# Nanobody mutations against the acetolactate synthase small subunit

The target is the acetolactate synthase small subunit from Erythrobacteraceae.

Target sequence: MVISKELPADLAAKAQRRNWYTRENAEQLLDWIEETGQRFLGVDVAQAQDDGSWLLIDEGLDLSRQTENFEAVRRGRQFIGEYDGEGRMFAPVWQDRGA

Starting nanobody, numbered sequentially: DVQLVESGGGLVQAGGSLRLSCAASGFTLSDYHNYWGRQAPGKGREWVSGITDDGSDIYYASSVKGRFTISRDNAKNTLYLQMNNLKPEDTALYYCATRDRSFFYPNDDFSYWGQGTQVTVSS

This is the structural model for those sequences.
């Protein structure tokens, strides 16, 4: 099976705004990142506010220095599980592993 | 020729206000995501507030939400941070930064920063 390097449209459509996902949808995005070999760089966590802005919760998870992508994705899933809660949203960050 | 210059810092009493400016030259701010960060003495850098390249989303750290307001004037190529109800713990060097990617996540490899402007809040 050939896995596309481009973010699938149906997965992109699950974002609340731009790049914010519920826990379940963020985990699907991590699956896609892992399956397509994209370099996982980390994940931000935020809470949507009534005025339409975002409140960033903590400093997020920075995995940009992790050289083993499997380990990066594993730590990302752990972080999402730890920071999940009512109203929490996640923004996974990745980089194309193109040429 | 690419430059970010912060200004508007100073000494202010707790409860006071300051407005910081970040003037960009040599490039267009709205081609990038922009943000304000700060660094207190003896502490690491802290993300404060951000705005997307197209202005569609605005972000705040929990410690400043409701007191600080980020804005950008594209005609003047200038980013602003209005800081109200300042507290002694807001004392820091404040700097603006841009990213050439769509991520807000801190990644020094893809960020360009100014030198900063000092804000000191006395109690």
């Amino acid at each position: 099976m050939v896995i596309s390097k481009e973010l699938p449209a149906d997965l992109a459509a699950k974002a609340q705004r731009r790049n914010w996902y519920t826990r379940e949808n963020a985990e699907q995005l991590l699956d896609w990142i892992e399956e397509t070999g994209q370099r996982f760089l980390g994940v931000d966590v935020a809470q949507a506010q009534d005025d339409g802005s975002w409140l960033l919760i903590d400093e997020g998870l920075d995995l940009s220095r992790q050289t083993e992508n499997f380990e990066a994705v594993r730590r990302g899933r752990q972080f999402i599980g730890e920071y999940d809660g009512e109203g929490r949203m996640f923004a996974p960050v990745w980089q194309d592993r193109g040429a | 020729d690419v430059q970010l210059v912060e200004s508007g810092g100073g000494l202010v009493q707790a409860g006071g206000s300051l407005r910081l400016s970040c003037a960009a030259s040599g490039f267009t701010l709205s081609d990038y995501h922009n943000y304000w960060g700060r660094q207190a003495p003896g502490k690491g850098r802290e993300w404060v507030s951000g705005i997307t390249d197209d202005g569609s989303d605005i972000y705040y750290a929990s410690s400043v939400k409701g007191r600080f307001t980020i804005s950008r004037d594209n005609a003047k190529n200038t980013l602003y941070l209005q800081m109200n109800n300042l507290k002694p713990e807001d004392t820091a060097l404040y700097y603006c930064a841009t990213r050439d990617r769509s991520f807000f996540y801190p990644n020094d490899d893809f960020s360009y920063w100014g030198q900063g402007t000092q804000v000191t809040v006395s109690s």

All structures and binding outcomes here are computed predictions, with no measurements behind them.

## Round 1: D53E

Does D53E improve, impair or maintain binding? It likely maintains it. Aspartate and glutamate at this CDR2 position both form a salt bridge with target R18, so the extra length seems immaterial. The starting design remains the reference, meaning the best so far, on which each variant is built.

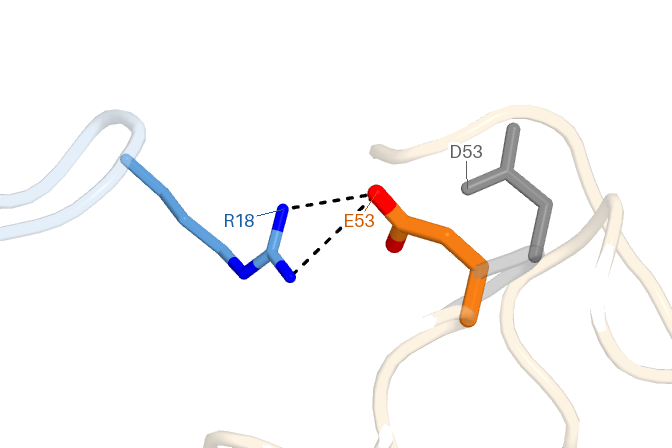
D53E beside target R18, with the old side chain gray, the new one orange and the target blue. Throughout, dashed lines are the polar contacts of just the one model drawn; the text counts only contacts that most of the models share.

## Round 2: S56E and Y105F

Is S56E with Y105F a neutral change? No, it is predicted to help, and both mutations enter the reference.

In CDR2, position 56 trades a hydrogen bond to target R18 for a glancing contact with target R17. In CDR3, position 105 sheds its hydroxyl and moves from target G60 to target D44 and L56, while binder F103 gains contact with target L41. This round cannot separate the two mutations' contributions.

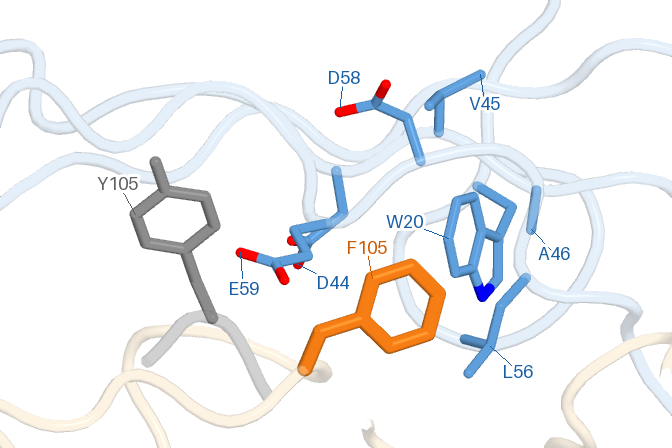
Y105F among target residues including D44, L56 and E59.

## Round 3: D57R

Is D57R a good idea for binding? No, predicted affinity falls sharply. In CDR2, D57 forms a salt bridge with target R17 and both hydrogen-bonds to and rests against target W54. The variant cannot be placed reliably, plausibly because arginine brings a positive charge up to another.

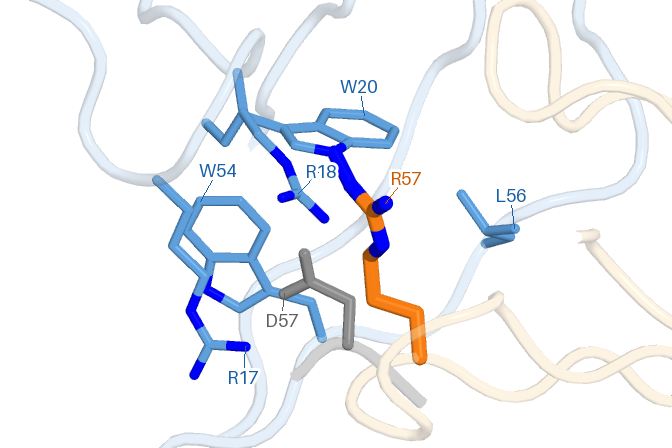
D57R near target R17, R18 and W54.

## Round 4: F103H and D109Q

What should we expect from F103H with D109Q? The pair is expected to diminish binding. In the reference's CDR3, F103 lies against target L41, G42, D62 and V93, and D109 pairs with target R65. The variant has no dependable pose. Either the more polar ring or the lost charge could be responsible.

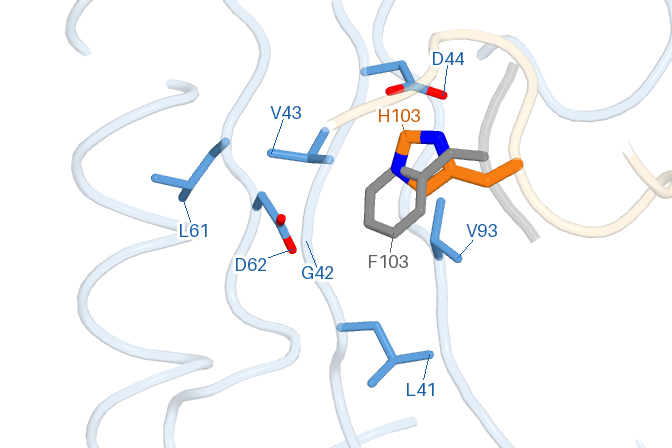
F103H near target L41, G42, D62 and V93.

## Round 5: Y59V and F103H

Would Y59V with F103H be a step backward? Yes, modelled binding worsens greatly, and the pose becomes uncertain. Y59 in CDR2 hydrogen-bonds to target W20 and nestles against target W20, W54 and L56. Valine has neither the hydroxyl nor the reach, although F103H may share the blame.

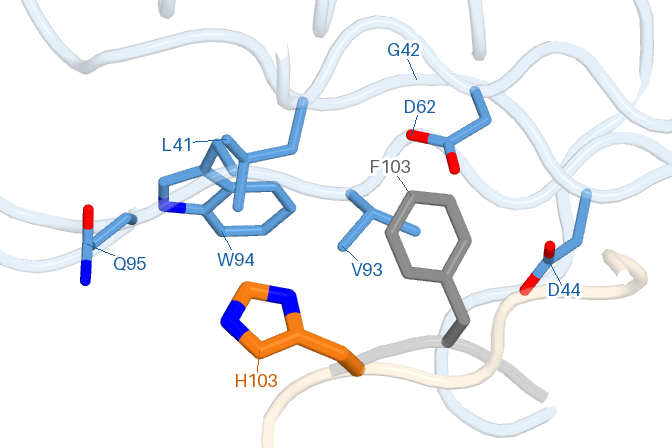
F103H in this double mutant, near target L41, D62 and V93.

## Round 6: F110N

Is the F110N variant at least as good as the reference? Yes, it is predicted to roughly match it, but is not carried forward. Neither side chain at this CDR3 position touches the target consistently. Elsewhere, binder T52 gains contact with target R18, and binder F103 loses target D62.

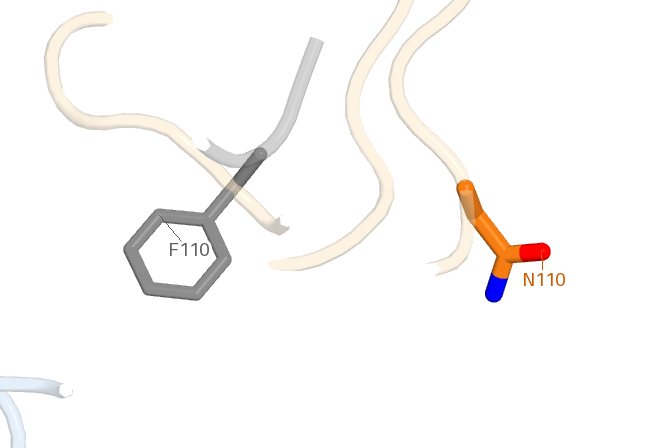
F110N, with the old binder overlaid on the new pose and no target residue close enough to draw.

## Round 7: F103V

Does F103V strengthen, weaken or preserve binding? It likely weakens it, and no convincing pose emerges. Valine is still hydrophobic, but probably too small to cover target L41, G42, D62 and V93 as the ring does. F103 stays.

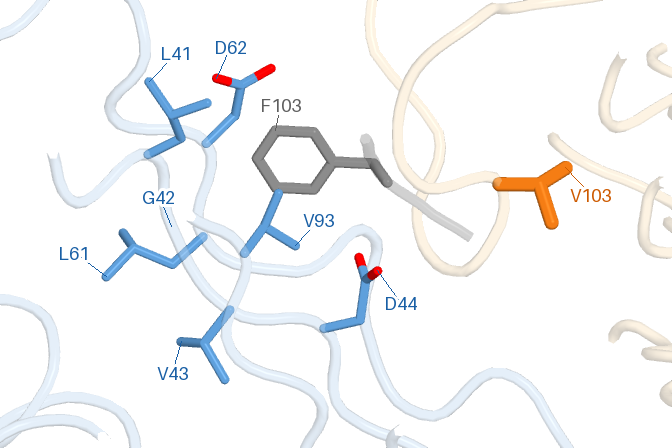
F103V overlaid on the earlier pose, near target L41, G42, D62 and V93.

## Round 8: P106A

Is P106A neutral for binding? No, it brings a large predicted gain and joins the reference.

This CDR3 proline has no lasting target contact, whereas alanine touches target D62. The pose shifts: binder F105 gains a backbone hydrogen bond to target D44, and binder T52 and D57 engage target R18, while binder F103 leaves target L41, G42 and D62. Removing proline's constraint may let the loop settle better.

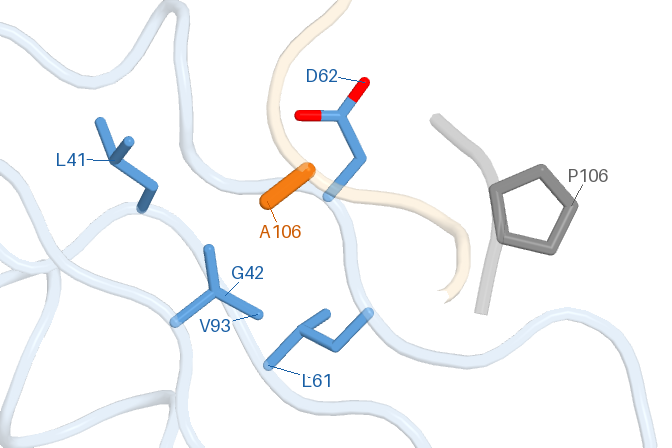
P106A near target L41, L61 and D62, with the old binder overlaid on the new pose.

## Round 9: D54Y

Good idea or bad idea: D54Y? Bad, with a steep drop in predicted binding. D54 in CDR2 forms a salt bridge with target R18, which a bulky, neutral tyrosine cannot replace. That may be why the variant finds no clear pose.

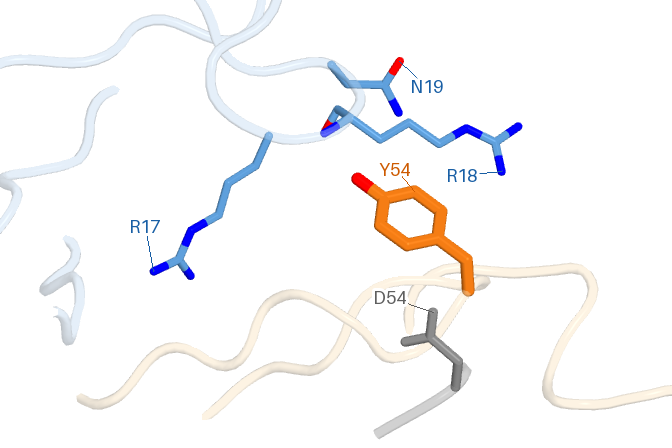
D54Y beside target R17, R18 and N19.

## Round 10: A106F

What is the expected effect of A106F? It is expected to enhance binding, and the reference adopts it.

Alanine reaches only target D62. Phenylalanine adds target L41, G42, V43, G60, L61 and V93, plus a backbone hydrogen bond to target D44. Covering this largely nonpolar patch seems to outweigh lost packing of binder D57 on target R17 and binder S62 on target L55.

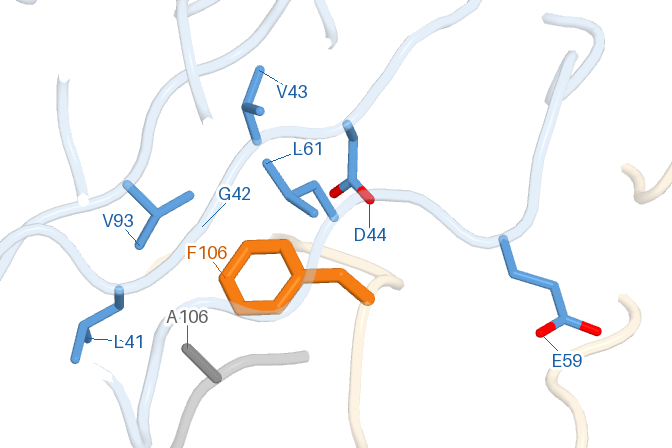
A106F near target L41, V43, L61 and V93, with the old binder overlaid on the new pose.

## Round 11: D57I

Would D57I set this binder back? Yes, computed binding is far worse, with no trustworthy pose. Binder D57 now bridges target R17 and R18 and hydrogen-bonds to target W54. Isoleucine's side chain can do neither. Together with D57R, this suggests that the negative charge itself matters.

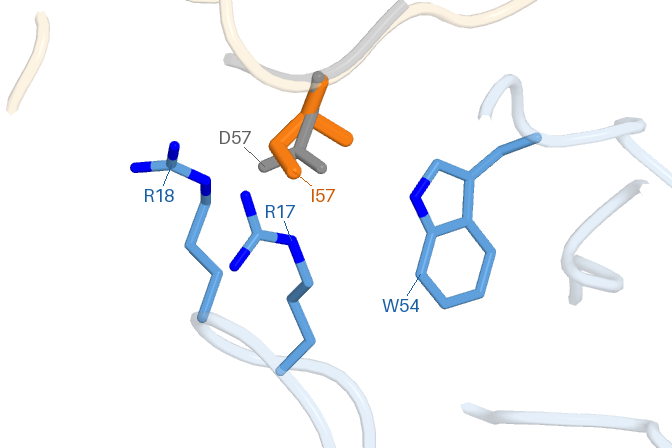
D57I overlaid on the earlier pose, beside target R17, R18 and W54.

## Round 12: F106W

Does F106W clear the bar set by the reference? No, it is predicted to fall far short. Phenylalanine's broad packing gives way to a tryptophan that merely grazes target D44, G60 and D62, and binder N107 loses its hydrogen bond to target D62. The double ring appears too large to fit.

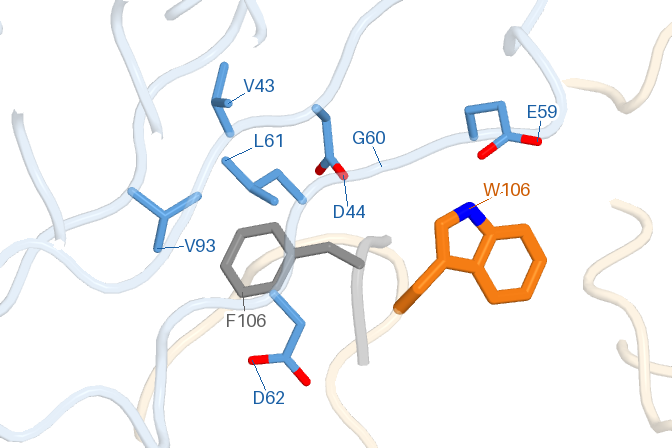
F106W near target D44, G60 and D62.

## Round 13: T52W and F104Y

Do T52W and F104Y together improve, impair or maintain binding? They likely impair it severely. Position 52 in CDR2 still touches target R18, and position 104 in CDR3 still touches target V93, so these contacts explain little.

The cost may be indirect. Binder D57 loses its salt bridge to target R18, although binder D53 gains one, and binder N107 loses its hydrogen bond to target S64. Neither mutation can be singled out.

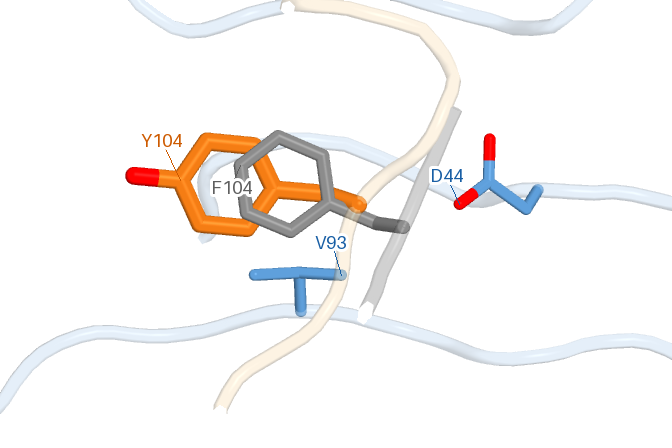
F104Y beside target D44 and V93.

## Round 14: F105Y

Is restoring the hydroxyl with F105Y a neutral change? No, it is predicted to be highly detrimental. Phenylalanine sits against target D44 and L56, whereas tyrosine lies against target E59 in a shifted pose. Binder positions 105 and 106 both lose their backbone hydrogen bonds to target D44. The hydroxyl seems poorly accommodated, which hints that removing it helps in round 2.

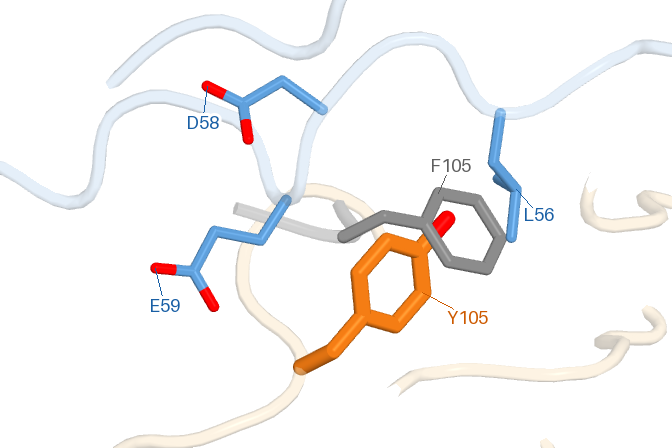
F105Y near target L56, D58 and E59, with the old binder overlaid on the new pose.

## Round 15: F105H

Is F105H a good idea or a bad one? Bad: modelled binding drops a long way. Histidine hydrogen-bonds to target D44 but gives up target L56. The pose shifts, taking binder F104 off target V93 and binder F106 off target L41. As with tyrosine, a more polar ring seems unsuitable here.

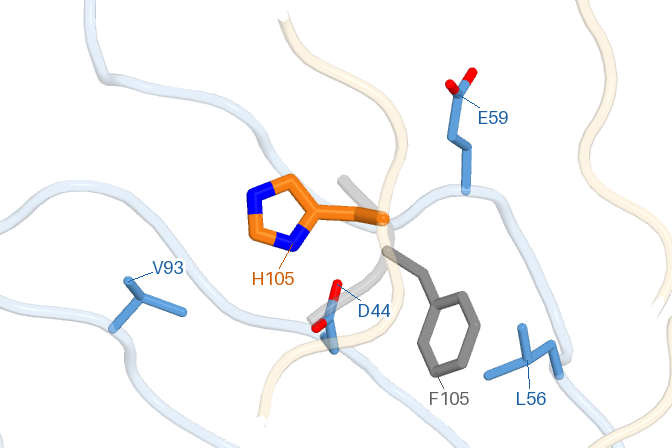
F105H among target D44, L56, E59 and V93.

## Round 16: D54M

How is D54M expected to affect binding? It is expected to diminish it, so D54 stays. The salt bridge to target R18 disappears, and methionine finds no stable contact. Binder T52 also leaves that arginine, though binder S62 regains target L55. As with D54Y, lost charge is the likely cost.

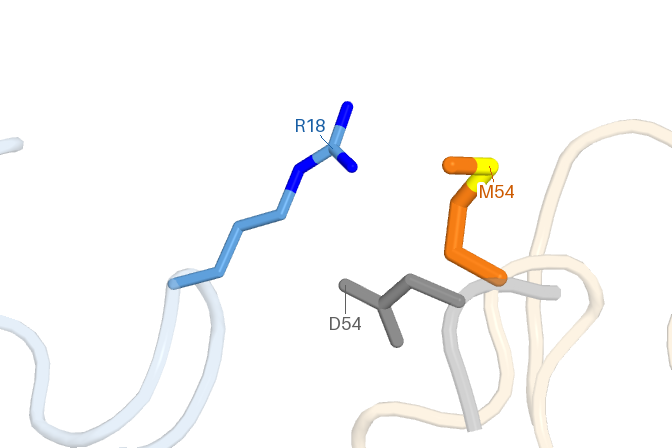
D54M beside target R18.

## What this target wants from a binder

The best design carries S56E, Y105F and P106F, the last by way of alanine. It is predicted to bind far better than the start, with a confidently modelled interface.

Final sequence: DVQLVESGGGLVQAGGSLRLSCAASGFTLSDYHNYWGRQAPGKGREWVSGITDDGEDIYYASSVKGRFTISRDNAKNTLYLQMNNLKPEDTALYYCATRDRSFFFFNDDFSYWGQGTQVTVSS

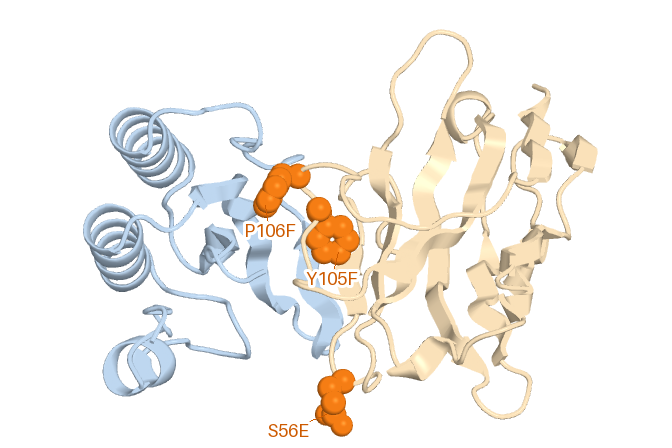
The final complex, with the target pale blue, the binder pale orange and side chains that differ from the start as orange spheres.

The predictions favor an acidic CDR2 facing target R17 and R18, especially aspartates at binder positions 54 and 57. Binder E56 also pairs with target R17 in the final model. Alongside them, binder I58 and Y60 form backbone hydrogen bonds with the target's W54 strand, binder Y59 lays its ring against target W20, and binder K65 pairs with target D51. None of these supporting positions is tested alone.

In CDR3, the predictions favor phenylalanine at 105, against target D44 and L56, and at 106, over the target's patch around L41, V43 and V93. Binder F103 also beats valine in an earlier pose. The changes to avoid are removing the charge at binder positions 54 or 57, adding polarity to the ring at 105, and placing proline or tryptophan at 106.